# Substitutions in a minibinder against a halobacterial CBS domain protein

The starting design is a helical minibinder of 67 residues, with no reliably predicted placement on its target, a CBS domain-containing protein from Halobacteria. All structures and binding outcomes here come from computation rather than experiment.

Target: MFVREIMTTDVVTINADATLREGVGLMLREGIGSLVVTSDGVPAGIVTHGDVLRATYATRRPLAQLAVRKAASGDLVTVAPDATVGSAVSEMTSHDVAHLPVVDDFEVVGIVTTTDLVVYYPEIVSEAGEAGELRALWESR

Starting design: MTIEEAYEIVRRQILRQYADNEEARKGHLNLLEQIAGEEDPEDQRALFPIAFHYVKEGADYSLPPPQ

In silico complex, binder last:
Amino acid sequence: MFVREIMTTDVVTINADATLREGVGLMLREGIGSLVVTSDGVPAGIVTHGDVLRATYATRRPLAQLAVRKAASGDLVTVAPDATVGSAVSEMTSHDVAHLPVVDDFEVVGIVTTTDLVVYYPEIVSEAGEAGELRALWESR
Amino acid sequence: MTIEEAYEIVRRQILRQYADNEEARKGHLNLLEQIAGEEDPEDQRALFPIAFHYVKEGADYSLPPPQ
């Protein structure tokens, strides 16, 4: 089975100069855990749930005062769309990442996540209903 | 949903996800306590669901050691 068969193709982008508050809002509204970061319209990195938490922990500053570029990973770990799912799992575990941009000819064409892999690793089962309740808390503001 | 309910949802997921990894469990519980102590209520409301999704993805990411 190939990565292109399970990847999310609705790639959502955010400008590197946007705030992390804006990034979090976008992640929650779209129901996604990563955003492709753009600089001058060109994909330049990725920002994830983990990057947000690391930035918050490291700086102890409000999300509205942190730029996405400061939280984004500079060294992208990526996978090709014709890579196997097993290869994607290997990349995730060896680099300790939960999100892999799928790249074809220097273009991000999708994203694959550990959640997408739950079909092949059923022991990673999650409680999807509680995620919806937490998003409702965010939206209640 | 109350902040207390959101806290408990994330806490339960941390305990489940890292049942066999005491160091990762402690690190994530410390992060959860920081979120609970967040002074900006809009940030706090955003960080609980972010933390839930982060933990649920199951990756054993190294966070800074607890203080």
């Amino acid at each position: 089975m190939f990565v292109r068969e399970i990847m999310t193709t609705d790639v959502v982008t955010i400008n590197a100069d946007a705030t992390l508050r804006e990034g979090v809002g976008l992640m929650l509204r779209e129901g996604i855990g990563s955003l492709v970061v753009t600089s001058d319209g060109v994909p330049a990195g990725i920002v994830t749930h983990g990057d947000v938490l690391r930035a918050t922990y490291a700086t102890r500053r409000p999300l509205a005062q942190l730029a996405v570029r400061k939280a984004a990973s500079g060294d992208l770990v990526t996978v090709a769309p014709d890579a196997t799912v097993g290869s994607a799992v290997s990349e995730m575990t060896s680099h300790d990442v939960a999100h892999l941009p799928v790249v074809d000819d220097f273009e991000v064409v999708g994203i694959v996540t550990t959640t997408d892999l739950v079909v092949y690793y059923p022991e990673i089962v999650s409680e999807a209903g509680e995620a919806g309740e937490l998003r409702a808390l965010w939206e209640s503001r | 949903m109350t902040i207390e309910e959101a806290y408990e949802i994330v806490r339960r997921q941390i305990l489940r996800q890292y049942a066999d990894n005491e160091e990762a469990r402690k690190g994530h519980l410390n992060l959860l306590e920081q979120i609970a102590g967040e002074e900006d209520p809009e940030d706090q409301r955003a960080l609980f669901p972010i933390a839930f999704h982060y933990v649920k993805e199951g990756a054993d990411y190294s966070l800074p050691p607890p203080q």

Each substitution is made in the best binder so far, called the incumbent, and judged against it.

## Y61W

Calculations indicate that Y61W is roughly neutral toward complex formation. This binder loop position gains a larger aromatic ring, but neither version settles convincingly on the target. The starting design remains the incumbent.

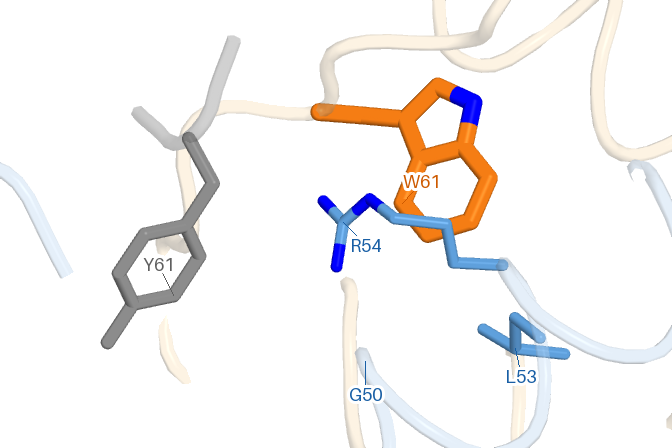
Y61W, with the old binder overlaid on the new pose, the old side chain gray, the new one orange and target G50, L53 and R54 blue. The close-ups each come from a single predicted structure, whose polar contacts are dashed; a bond that most other predictions lack is treated as absent in the text.

## D43Y

Where D43Y is made, predicted affinity slips. A bulky phenol replaces a small carboxylate in the binder's third helix, with no dependable contacts before or after to explain the loss. Aspartate stays.

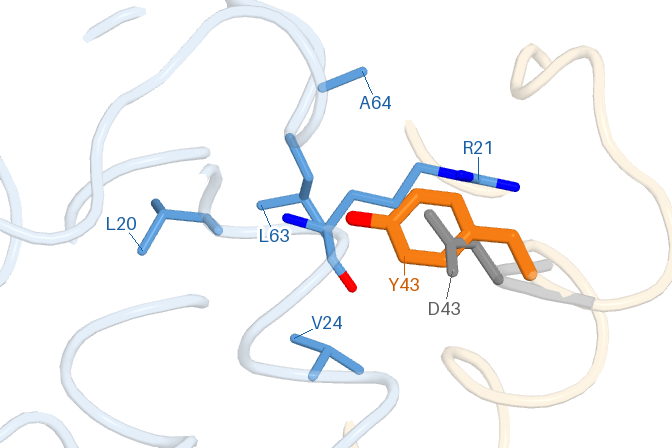
D43Y in overlay, with target L20, R21, V24, L63 and A64.

## L47R

If L47R is applied, binding is expected to go down. Putting a charge in place of leucine may spoil a nonpolar surface on the binder's third helix, although neither complex is defined well enough to show this. Leucine is kept.

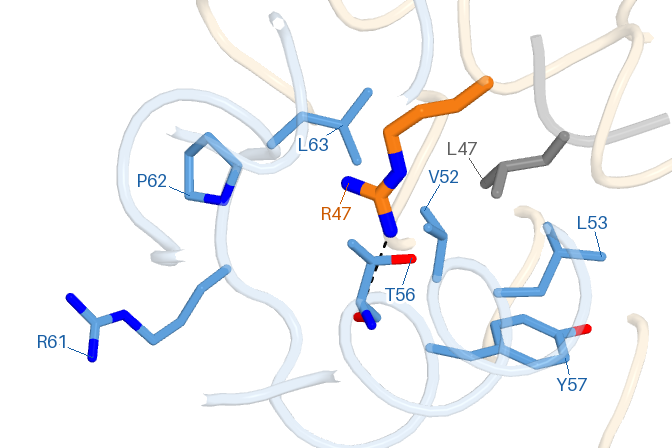
L47R with target V52, L53, T56, Y57, R61, P62 and L63.

## K56L

With K56L, the modelled binder holds the target less firmly. Its third helix trades a flexible, charged side chain for a hydrophobic one, and its placement stays uncertain. The substitution is dropped.

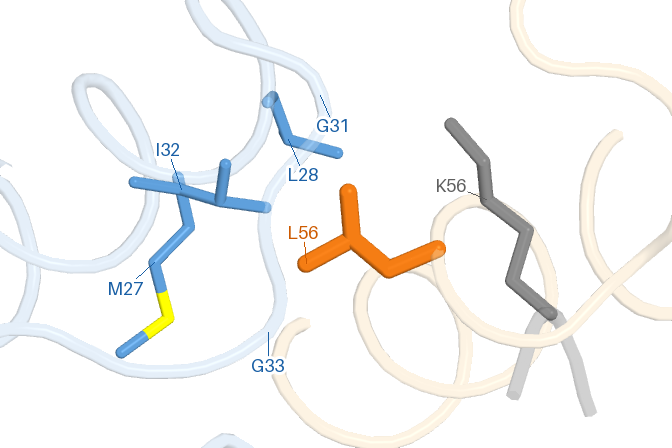
K56L in overlay, with target M27, L28, G31, I32 and G33.

## F52M

According to the prediction, the F52M design binds worse than the incumbent. Methionine keeps this third-helix position nonpolar but lacks the rigid ring. No trustworthy contacts account for the difference, and phenylalanine stays.

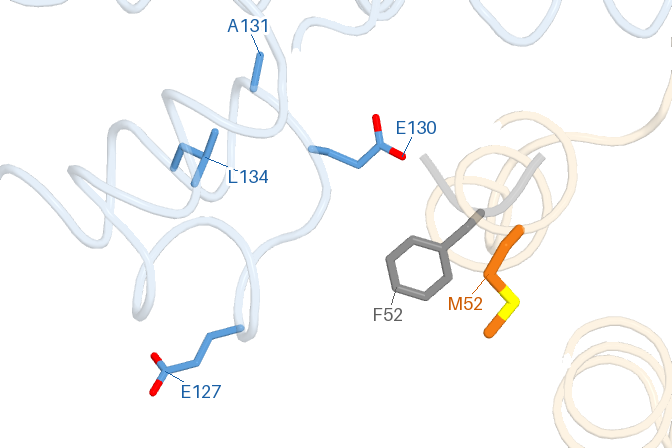
F52M with target E127, E130, A131 and L134.

## L63A

L63A gives essentially no change in predicted binding. Trimming this binder loop side chain to a methyl group leaves the docking as unsettled as before, and the incumbent stands.

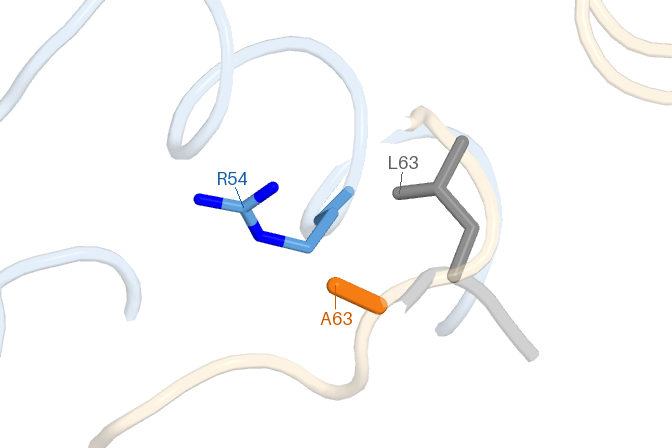
L63A with target R54.

## I50N

Calculations indicate that I50N disfavors complex formation. Asparagine is polar and a poor helix former, and either property could matter in the binder's third helix, but the uncertain structures cannot distinguish them. Isoleucine is retained.

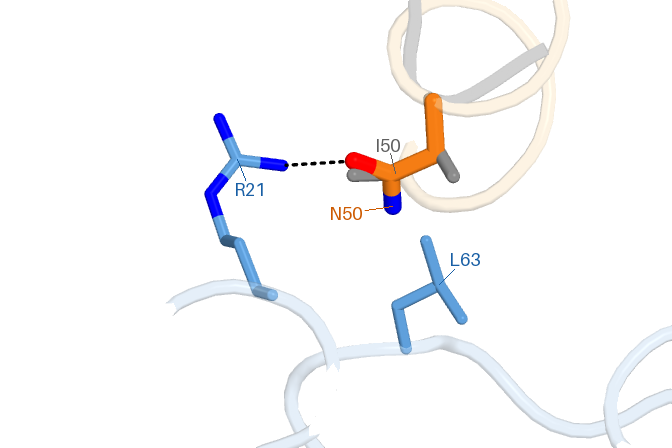
I50N in overlay, with target R21 and L63.

## R45K

Where R45K is made, computed affinity is more or less preserved. The exchange conserves a positive charge on the binder's third helix, and neither form has a well-defined interface. Arginine stays.

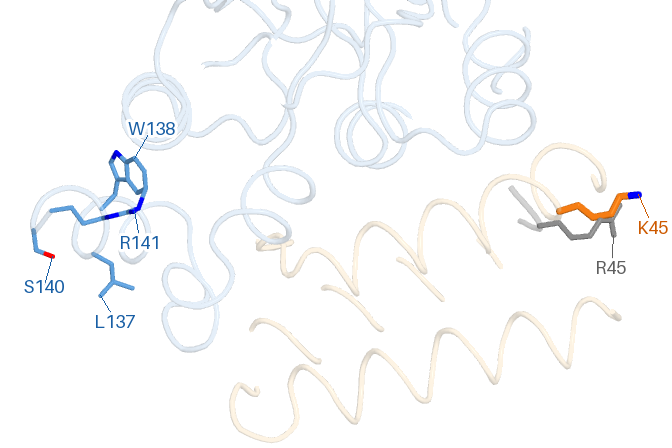
R45K with target L137, W138, S140 and R141.

## E57N

If E57N is applied, binding is predicted to fall. A shorter, neutral amide replaces an acid in the binder's third helix, possibly costing helical stability, though no reliable contacts are available to judge by. The design is set aside.

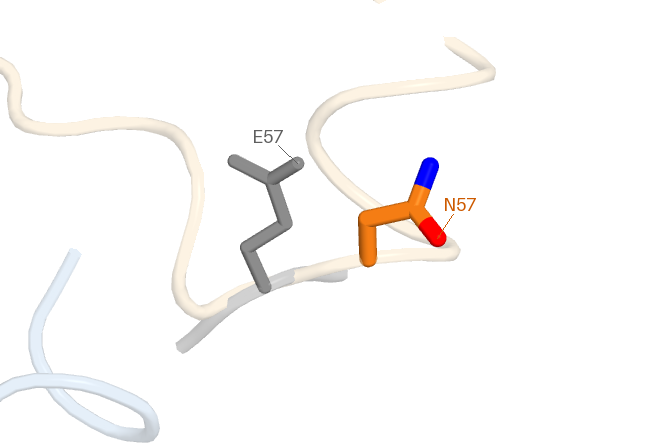
E57N in overlay, with no target residue near enough to draw.

## A46I

With A46I, the binder is expected to grip the target less firmly. The branched side chain is bulkier than alanine and may suit the third helix less well, but with the docking unresolved, no particular clash can be blamed. Alanine remains.

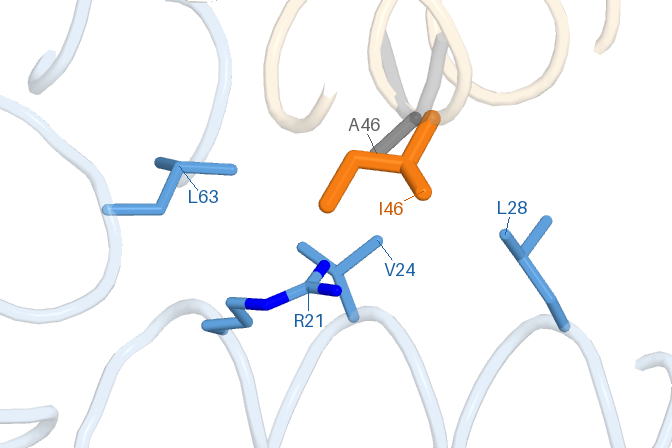
A46I in overlay, with target R21, V24, L28 and L63.

## M1I

The prediction has the M1I design binding worse than the incumbent. One nonpolar residue replaces another at the binder's N terminus, and the poorly determined complexes offer no explanation. Methionine is kept.

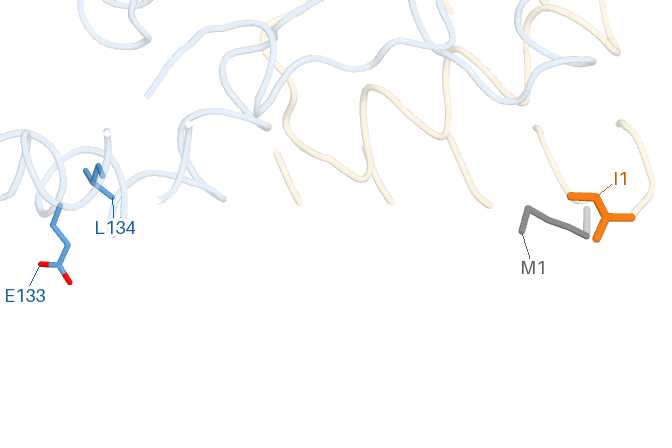
M1I with target E133 and L134.

## P64I

P64I brings no appreciable change in modelled binding. The binder's C-terminal loop loses a proline ring while staying nonpolar at this position, and no clear binding mode emerges. The starting design is still the incumbent.

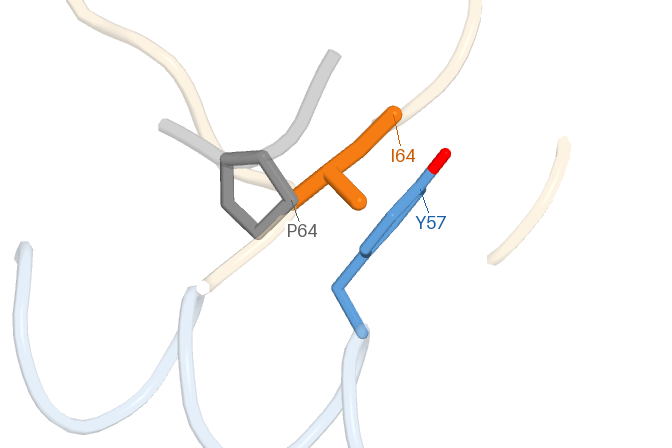
P64I with target Y57.

## A59G

Calculations indicate that A59G favors complex formation. The alanine version has no dependable placement, and in the new complex the binder's G59, a loop residue, makes no consistent contact with the target. Direct contacts therefore do not explain the gain. Glycine allows backbone angles that alanine resists, which may help the loop adopt a shape compatible with binding. This design becomes the incumbent.

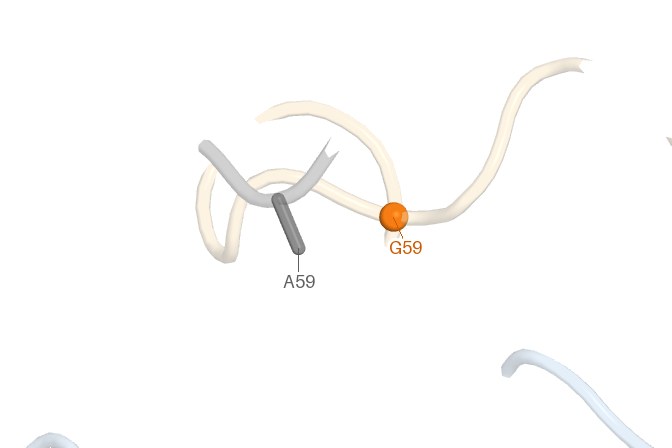
A59G in overlay, with no target residue close enough to show.

## P49R

Where P49R is added, predicted affinity climbs. Both proline and arginine, in the binder's third helix, rest against target L28. Elsewhere, binder G59 gains a backbone-to-backbone hydrogen bond with target R141.

Proline lacks the amide hydrogen needed for regular helical bonding, so replacing it may improve the helix, while arginine's methylene groups can still meet the leucine. No salt bridge to the target appears for the new charge. The incumbent now carries A59G and P49R.

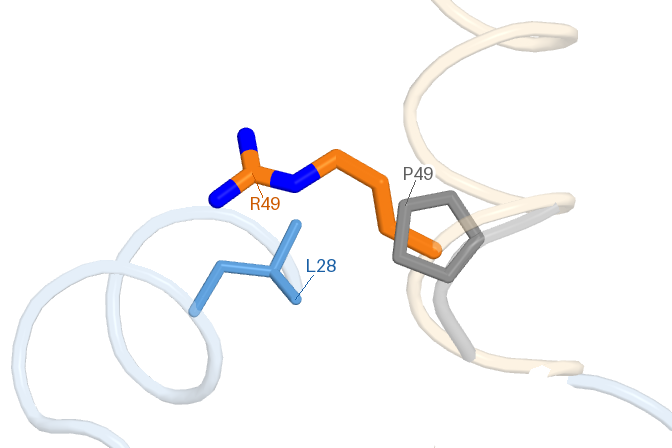
P49R with target L28.

## E38Y

If E38Y is applied, binding is expected to go up. Glutamate at this binder loop position has no lasting contact with the target, whereas tyrosine lies against target T56, R60 and R61 and hydrogen bonds to the backbone of R61. Its ring offers a broad surface for the arginine side chains, and its hydroxyl can pair with an exposed peptide group.

Binder G59 and D60 both lose their backbone hydrogen bonds to target R141, so the new contacts apparently outweigh that cost. E38Y joins the incumbent.

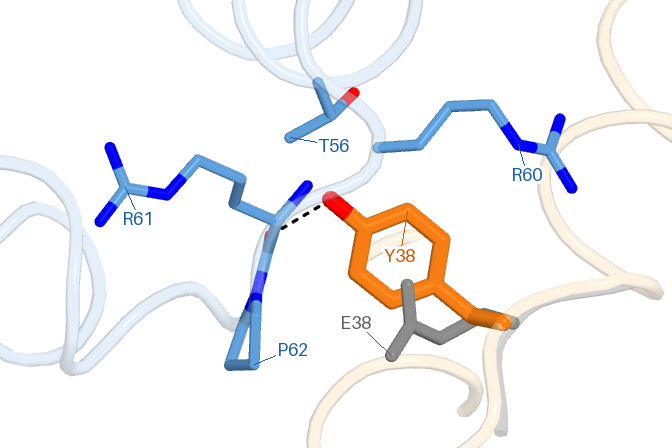
E38Y with target T56, R60, R61 and P62.

## Q34V

With Q34V, the modelled binder holds the target more firmly. Glutamine in the binder's second helix touches only target Y57, while valine keeps that contact and also meets target T56 and R60. A compact nonpolar group plausibly fits this patch better than a long polar one.

Binder D60 also gains contact with target S140 and recovers its backbone hydrogen bond to target R141, so the benefit may not be entirely local. Q34V is carried forward.

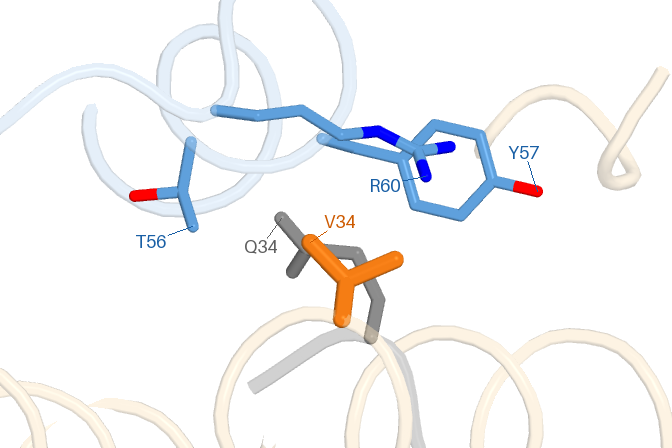
Q34V with target T56, Y57 and R60.

## Q34V, E38Y, P49R and A59G together

The best design overall combines these four substitutions. It ranks far above the start in predicted binding, and its interface is modelled with confidence.

Final design: MTIEEAYEIVRRQILRQYADNEEARKGHLNLLEVIAGYEDPEDQRALFRIAFHYVKEGGDYSLPPPQ

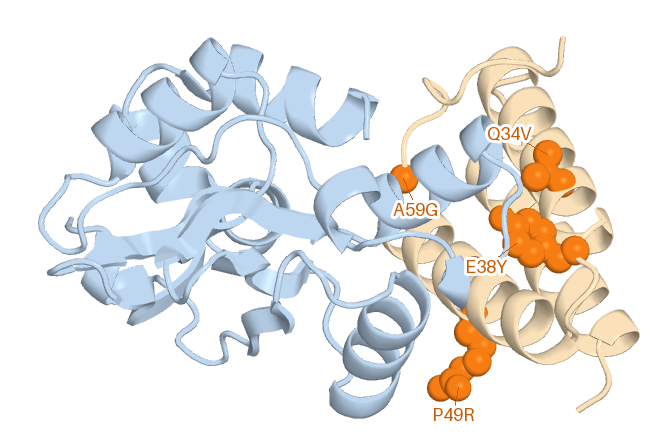
The whole final complex, with the target pale blue, the binder pale orange and the side chains that differ from the start as orange spheres.

## What the target wants from a binder

The predictions favor a largely nonpolar face on the binder's third helix, set against the target's helices. Binder I50 is central, touching target V24, M27, L28, H49, V52 and L53. Around it, binder L47 meets target T56 and L63, binder A51 meets target L53, and binder R49 meets target L28. The binder's H53 and Y54 both lie against target H49, with the tyrosine also reaching target G50 and L53. Binder D43 supplies a polar anchor by hydrogen bonding to the backbone of target L63.

Beside this face, the models favor aliphatic side chains on the binder's second helix, with L31 against target L53 and Y57, and V34 against target T56, Y57 and R60. At binder position 38, an aromatic residue able to hydrogen bond is preferred to an acid, even beside two target arginines. The binder's tail contributes backbone hydrogen bonds from D60 to target R141 and from P65 to target Y57. Binder P64 also touches that tyrosine, though isoleucine serves about as well in the starting design. Glycine at binder position 59 and arginine in place of proline at 49 are favored too, perhaps through backbone geometry.

The predictions argue against D43Y, L47R and I50N, which would put bulk on the polar anchor, or charge and polarity into the nonpolar face. That reading is inferred from the final complex, since all three are tested in a binder whose placement is uncertain. M1I, A46I, F52M, K56L and E57N are also disfavored in the starting design, for reasons the contacts do not reveal.